Engineer: The target is a DUF3644 domain-containing protein from Listeria monocytogenes, and the binder is a nanobody facing a mostly helical site on it.

Target sequence: EGFSFFICNSWELMLKAKLINDKGENSIYFKDNPSRTVSLEYSIKEIFTNKHDPLRLNLEKIVELRNVSTHFITEDYEVIYTPLFQSCVFNYIEKMSMFHNIDVTEYIYSKFFYL

Starting nanobody: QVQLVESGGGLVQAGDSLRLSCAASGRTSDTYTAGWFRQALGKEREFVAVILAVLERSYYTDSVKGRFTISRDNAKNTVYLQMNSLKPEDTAVYYCARSADYGPYNVVGEDEYAYWGQGTQVTVSS

In silico complex, binder last:
Amino acid sequence: EGFSFFICNSWELMLKAKLINDKGENSIYFKDNPSRTVSLEYSIKEIFTNKHDPLRLNLEKIVELRNVSTHFITEDYEVIYTPLFQSCVFNYIEKMSMFHNIDVTEYIYSKFFYL
Amino acid sequence: QVQLVESGGGLVQAGDSLRLSCAASGRTSDTYTAGWFRQALGKEREFVAVILAVLERSYYTDSVKGRFTISRDNAKNTVYLQMNSLKPEDTAVYYCARSADYGPYNVVGEDEYAYWGQGTQVTVSS
Repeated sequence: EGFSFFICNSWELMLKAKLINDKGENSIYFKDNPSRTVSLEYSIKEIFTNKHDPLRLNLEKIVELRNVSTHFITEDYEVIYTPLFQSCVFNYIEKMSMFHNIDVTEYIYSKFFYL
Repeated sequence: QVQLVESGGGLVQAGDSLRLSCAASGRTSDTYTAGWFRQALGKEREFVAVILAVLERSYYTDSVKGRFTISRDNAKNTVYLQMNSLKPEDTAVYYCARSADYGPYNVVGEDEYAYWGQGTQVTVSS
């Protein structure tokens, strides 16, 4: 399902930017392969260190949906998981504002609500 | 650091049911993706079922959908595979597997699971 990939890519970019801001550009590259950067899952754990945080749990569920969507057809995907995705988008808006002082509300509504 | 032991295999007739168990010991996480794989004689090991770490949803290979159910009991640190309506084509050694933490990116890829059991034979006669 394309939306899960889109939202995961958006979070990955935002969280890598946060890591760079906090720890410098080298924090996201591997020493033995500088063309490679840390995973979204690594970035989540580094930034959201409380594994019981509802935001972290929401994001981890979205990552799991992305991982299965390349192998399995998930009927009723939108109906069952709409609240999960809505929360993920609201959390993204909040963290873009908090971490980067960027208000993405108009952009997010025009791009995500077609789902 | 995690040891998985399968049990419940055996010889049954087509149409019968079996329940496989996969008990874990050692230093275990309460957040893990668990899967079942099987290997028939002369074939490569193949994905059967997975239960996700956080979402707790289950997915199955097409040939077992509706017949097999993966589940887990965290109090007993055990993962199950309920196999109903068994067919001779289900004959294989069945392996349980677990991730080290939450889920592998390729949930059907055996290379991404950290811990494996020794396997239990299931033989379904016609």

How do they meet?

Analyst: With each chain numbered sequentially, without an antibody scheme, the binder's CDR2 loop lies against target K61, E64, L65, V68, F72 and Y81. CDR3 reaches target residues including E41, K45 and H71. The structures and all effects on binding are computed judgments of a predicted interface, not measurements.

Engineer: Then the start is our working design. What does the swap Y59M do to it?

Analyst: Binder Y59 rests against target V68 and F72. With methionine, predicted affinity decreases, and no reliable pose emerges. The flat ring probably suits that hydrophobic patch better than a flexible chain does.

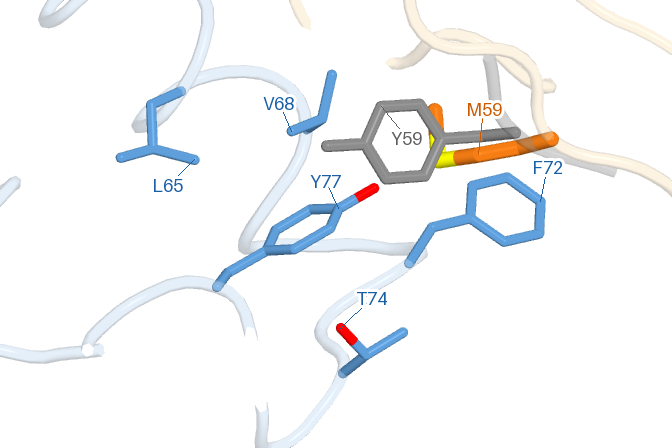
Y59M is shown near target V68 and F72, with the old side chain gray, the new one orange and target residues blue. Here and below, any dashes link polar atoms that lie close in one sampled model; the description keeps to bonds found in a majority of the models.

Engineer: What about L55G?

Analyst: Binder L55 touches target K61, L65 and Y81, and its backbone hydrogen-bonds to E64. Predicted affinity decreases sharply, and the binder's placement becomes uncertain. Glycine removes the packing side chain and may also loosen the loop.

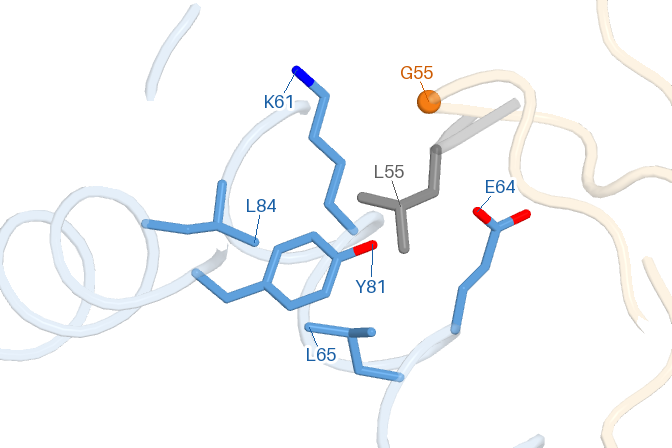
L55G is laid onto the earlier pose beside target K61, E64, L65 and Y81.

Engineer: And L55V+Y102F+Y105T+N106I?

Analyst: Besides L55, this changes binder Y102, which lies against target E41, K45 and E60; Y105, which grazes target R66 and N67; and N106, which hydrogen-bonds to target H71. There is a large decrease in predicted affinity. Without a dependable pose, contacts cannot explain it.

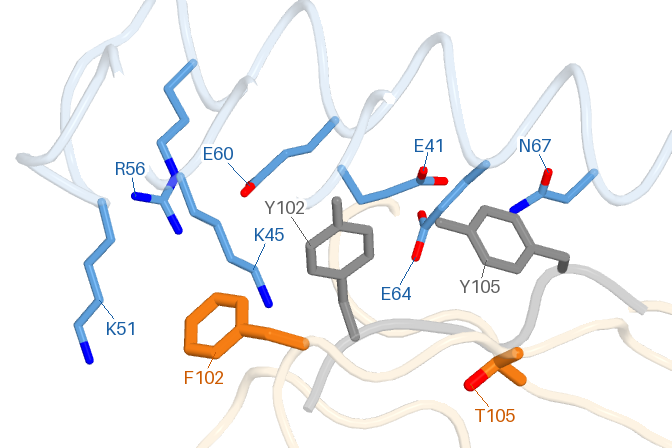
Y102F and Y105T are overlaid on the earlier pose near target E41, K45, E60 and N67.

Engineer: How does N106D fare alone?

Analyst: The asparagine's partner is target H71. Predicted affinity is essentially unchanged, so the swap is not kept. Aspartate, similar in size, preserves the hydrogen bond and also leans on the histidine, apparently doing the same job.

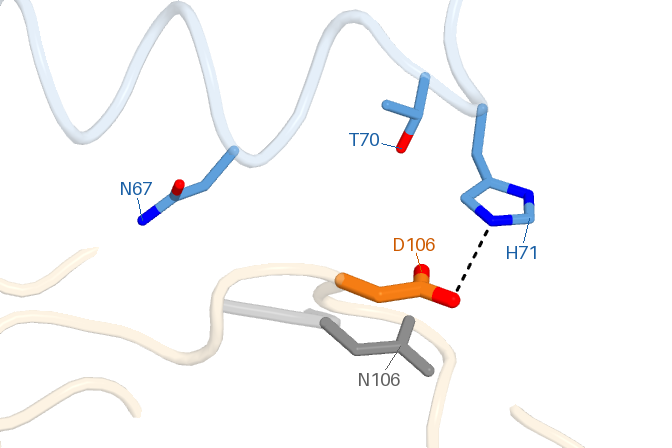
N106D appears with target N67, T70 and H71.

Engineer: What happens with R57Y?

Analyst: Binder R57 hydrogen-bonds to target Y81. Predicted affinity decreases greatly, with no trustworthy pose. The lost bond could matter, or a rigid, bulky ring may simply fit poorly here.

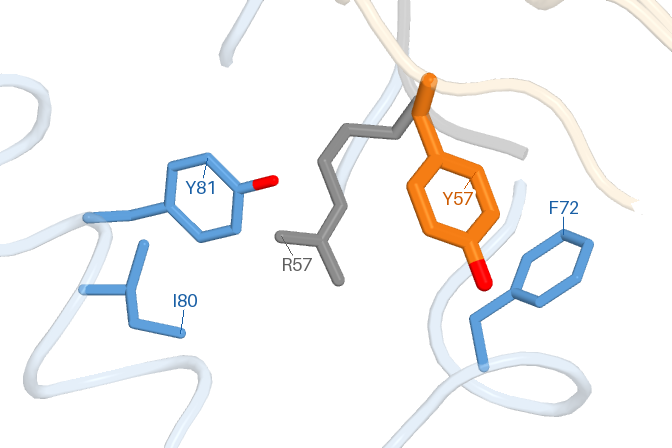
R57Y is drawn beside target F72, I80 and Y81.

Engineer: And A53K?

Analyst: Binder A53 bonds to target E64 through its backbone. Predicted affinity holds about level, and alanine stays. Lysine keeps that bond and forms a salt bridge with target E41, but sits near the positive target K45, which loses its salt bridge to binder D101. The gains and costs plausibly cancel.

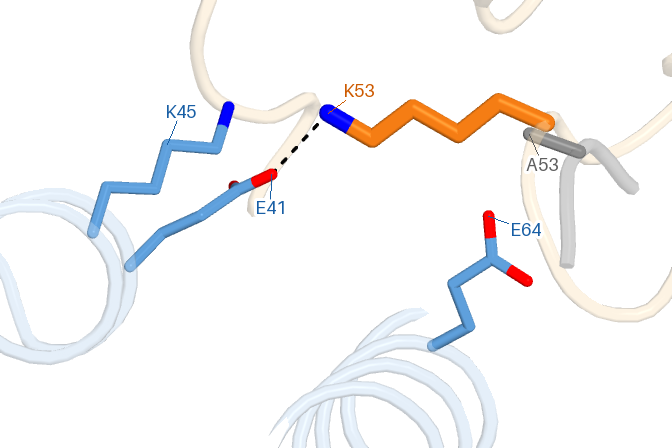
A53K is shown with target E41, K45 and E64.

Engineer: What does the candidate V54M+D101W+Y102I+Y105F give?

Analyst: Binder V54 contacts target K61 and E64, D101 pairs with target K45, and the tyrosines sit as before. Predicted affinity decreases steeply. No pose is credible, and no single swap can be blamed.

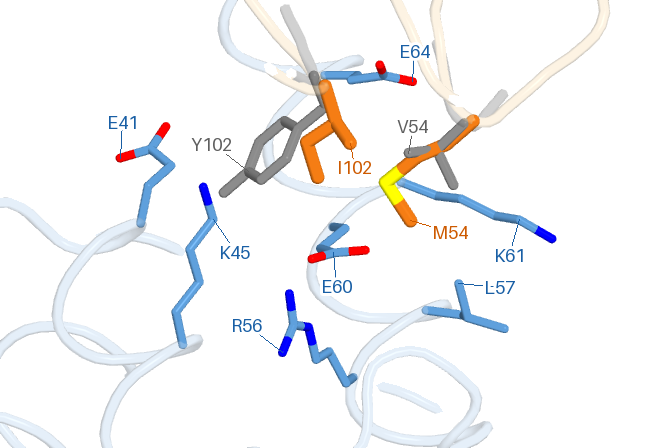
Y102I and V54M are laid onto the earlier pose near target E41, K45, K61 and E64.

Engineer: How about A53G+L55F+Y59R+Y102F?

Analyst: The original residues span the site, from target E41 and K45 through E64 and L65 to V68 and F72. The decrease in predicted affinity is large, and the placement is unresolved. Putting a charge on the hydrophobic patch through Y59R may contribute, but it is not isolated.

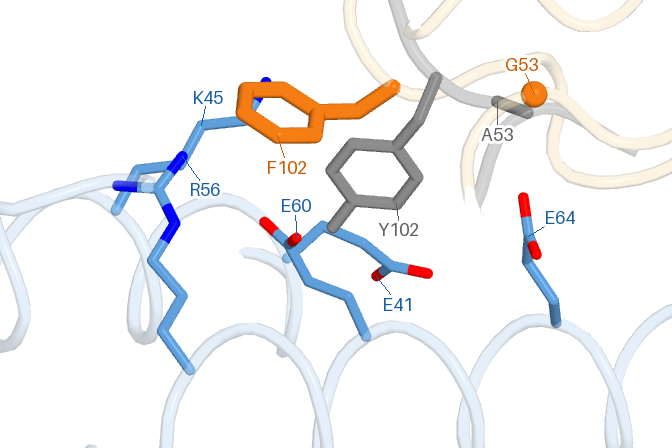
Y102F and A53G are overlaid on the earlier pose by target E41, K45, E60 and E64.

Engineer: What about V54Y?

Analyst: The valine sits against target K61 and E64, with a backbone hydrogen bond to E64. Predicted affinity increases, and this becomes the working design. Tyrosine keeps those contacts and extends to target L57 and E60, so covering more of the helix is the likely benefit. Meanwhile binder Y102 trades target E60 for Y42, and binder D101 loses its salt bridge, which therefore seems dispensable.

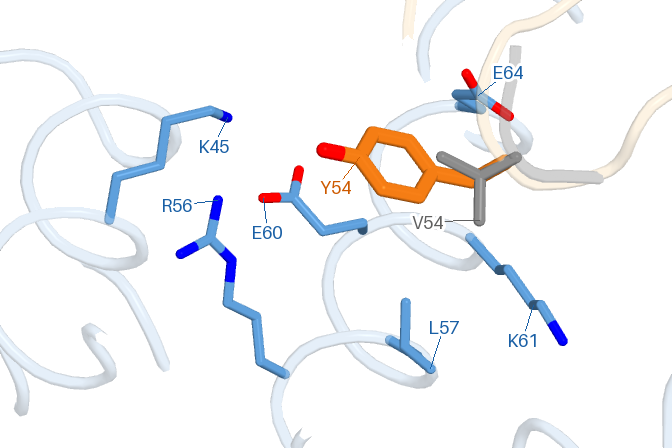
V54Y appears with target L57, E60, K61 and E64.

Engineer: From there, what does A53N+L55Y+Y105D+N106Q do?

Analyst: Binder A53 and L55 both bond to target E64 through their backbones, Y105 now rests on target R66, and N106 bonds to target H71. Predicted affinity decreases sharply. The pose is too uncertain to show why.

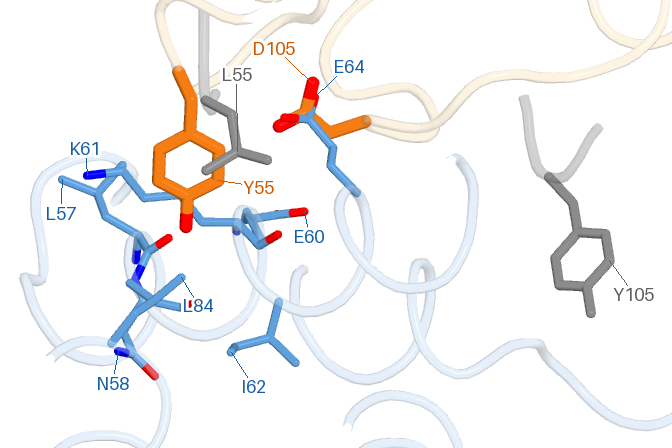
L55Y and Y105D are laid onto the earlier pose, with target L57, K61 and E64 drawn.

Engineer: And Y54L+S58A+P104V+G109D?

Analyst: Binder Y54 covers target L57, E60, K61 and E64, and the P104 backbone bonds to target N67. Binder S58 and G109 have no lasting contact. Predicted affinity decreases. The binder shifts, placing L54 against target E41, K45, E60 and V63. Binder D30 and T31 pick up target K45, but positions 53 and 55 lose their backbone bonds to target E64, probably a poor exchange.

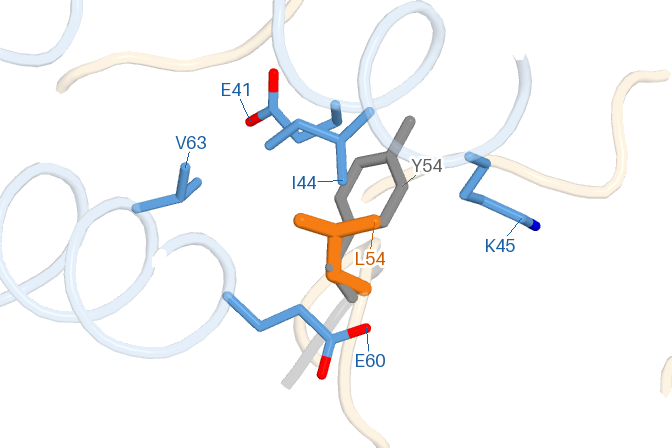
Y54L is shown near target E41, K45, E60 and V63, with the old binder laid onto the new pose.

Engineer: What comes of Y54I+P104V+Y105R+A114D?

Analyst: Binder Y54 and P104 have the contacts just described, Y105 touches target R66, and A114 has no steady partner. A large decrease in predicted affinity follows. With no reliable placement, the cause stays open, though losing the ring at 54 may contribute.

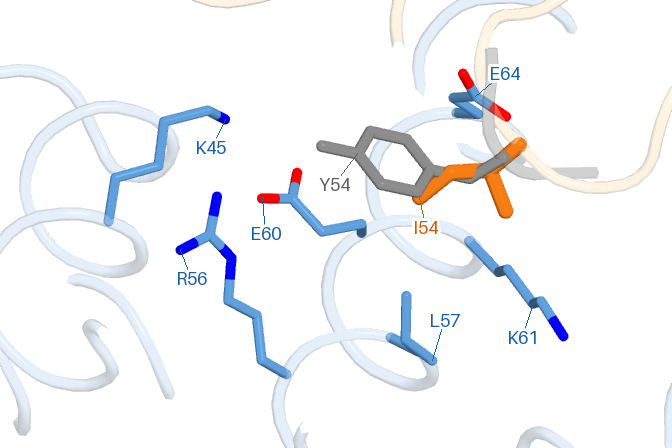
Y54I is overlaid on the earlier pose beside target L57, E60, K61 and E64.

Engineer: How does Y59I+Y102I+P104L+Y105E compare?

Analyst: Binder Y59 meets target V68 and F72, Y102 meets target E41, Y42 and K45, and P104 and Y105 meet target N67 and R66. Predicted affinity decreases. Binder I59 still covers its patch and L104 keeps the backbone bond, but I102 loses steady contact and E105 only brushes the target. Binder F47 and V107 also leave target F72, and the hydrogen bond to target H71 goes. The thinner interface may explain the result.

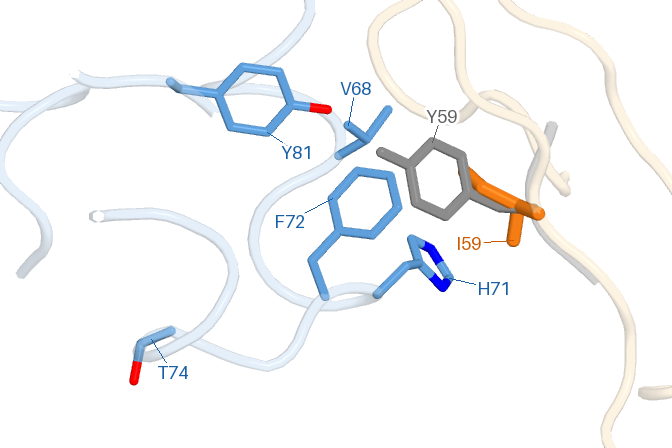
Y59I is drawn with target V68, H71 and F72.

Engineer: And Y54I+S58A+P104V+G109D?

Analyst: Again, only binder Y54, on the helix around target K61, and P104, at target N67, start with steady contacts. Predicted affinity decreases greatly. Both backbone bonds survive and the binder's D101 salt bridge returns, but isoleucine misses target L57. This candidate differs from the Y54L combination only at 54, so isoleucine seems less suitable than leucine in this setting, for reasons the contacts leave unclear.

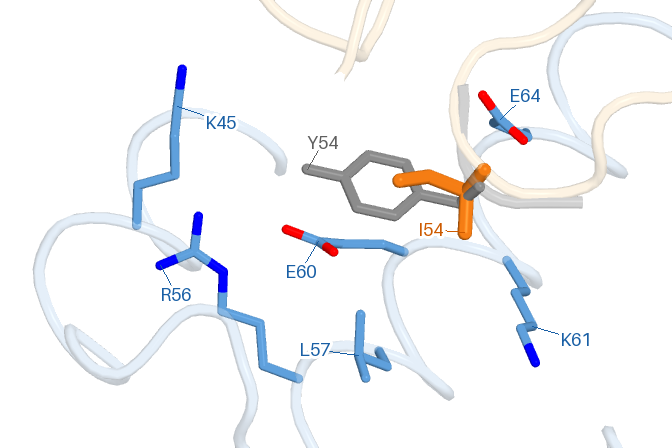
Y54I appears beside target L57, E60, K61 and E64.

Engineer: What about L55W alone?

Analyst: In the working design, the leucine touches target K61, E64 and L65. With tryptophan, predicted affinity decreases. Yet it keeps those neighbors, reaches target Y81 and L84, and hydrogen-bonds to the K61 backbone. Its own backbone bond to target E64 disappears, and binder Y102 leaves target Y42 and K45. The extra bulk may disturb the fit more than the added contacts repay.

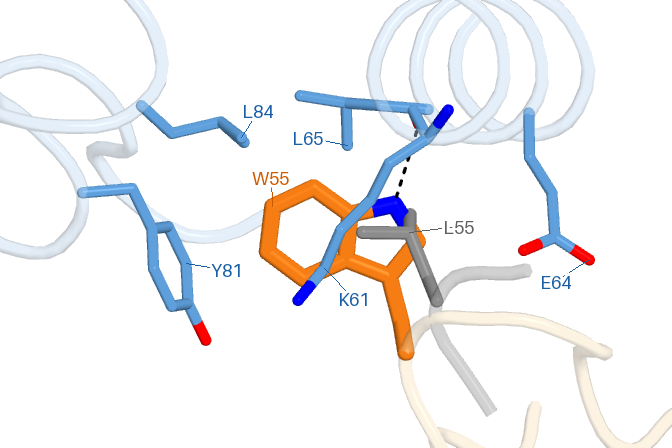
L55W is shown among target K61, E64, L65, Y81 and L84.

Engineer: What does Y54K+P104N+Y105R+N106D do?

Analyst: The outgoing residues meet, respectively, the target's helix around K61, its N67, its R66 and its H71. Predicted affinity decreases steeply. Binder K54 forms a salt bridge with target E60 but gives up L57 and K61, while binder R105 brings positive charge close to target R66. The other swaps keep their hydrogen bonds, so lost packing and repulsion are the likelier causes.

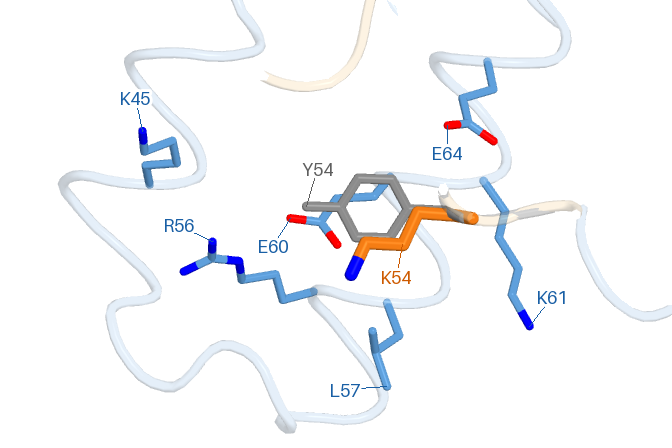
Y54K is drawn near target L57, E60, K61 and E64.

Engineer: And A53R+R57V+G103L+N106D?

Analyst: Binder A53, R57 and N106 hydrogen-bond to target E64, Y81 and H71, respectively, while binder G103 has no stable contact. Predicted affinity increases, and all four swaps enter the working design. Binder L103 nestles against target E41, V63 and E64 and adds a backbone bond to E41. Binder R53 and D106 keep their positions' bonds, while V57 only skims target Y81, so that hydrogen bond appears expendable here. The new leucine packing is a plausible source of the gain, but no candidate isolates it.

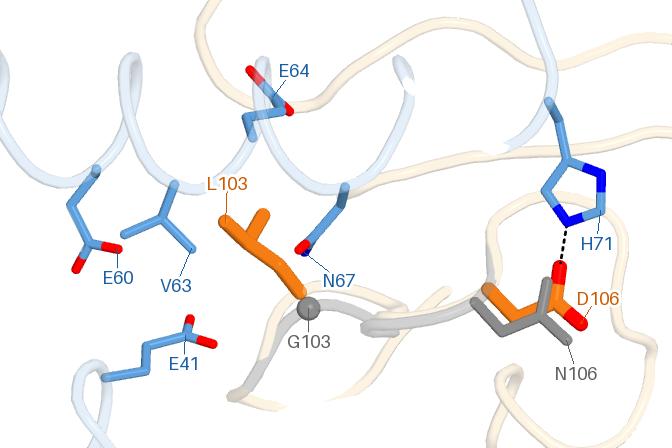
G103L and N106D appear with target E41, V63, E64 and H71.

Engineer: Which design is best overall?

Analyst: The one carrying A53R+V54Y+R57V+G103L+N106D. Its predicted affinity increases greatly over the start, although confidence in the modelled interface is only moderate.

Final sequence: QVQLVESGGGLVQAGDSLRLSCAASGRTSDTYTAGWFRQALGKEREFVAVILRYLEVSYYTDSVKGRFTISRDNAKNTVYLQMNSLKPEDTAVYYCARSADYLPYDVVGEDEYAYWGQGTQVTVSS

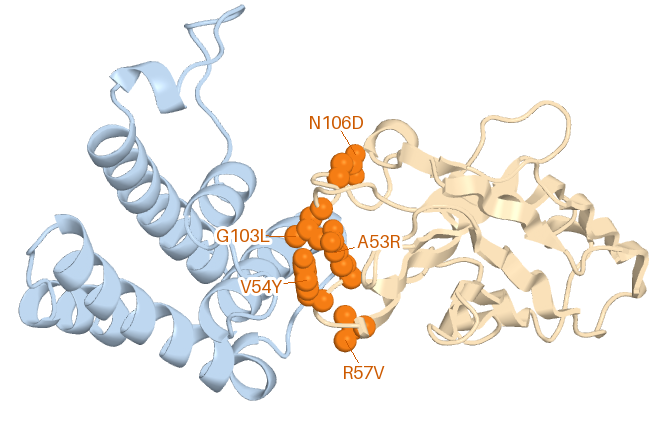
The whole final complex shows the target in pale blue and the binder in pale orange, with side chains that differ from the start as orange spheres.

Engineer: So what does this target want from a binder?

Analyst: The predictions favor a CDR2 whose backbone at 53 to 55 hydrogen-bonds to target E64, with well-fitted packing around it. Tyrosine at binder 54, reaching target L57 and E60, has the clearest support. At 55, leucine is preferred over both glycine and tryptophan. Binder Y59, together with F47, L52, V107 and V108, provides hydrophobic cover for the target's V68 and F72 patch.

In CDR3, the favored design has tyrosine at 102 and leucine at 103 beside target E41, though that evidence comes only from combined swaps. Asparagine or aspartate at 106 serves target H71, and position 53 tolerates a long, positive side chain.

The predictions argue against tyrosine at 57 and methionine at 59 and, less directly, against giving up the ring at 54 or placing positive charge near target R66. An added salt bridge is no guarantee of higher predicted affinity here. What they favor is broader packing along the helices that leaves the backbone bonds to target E64 intact.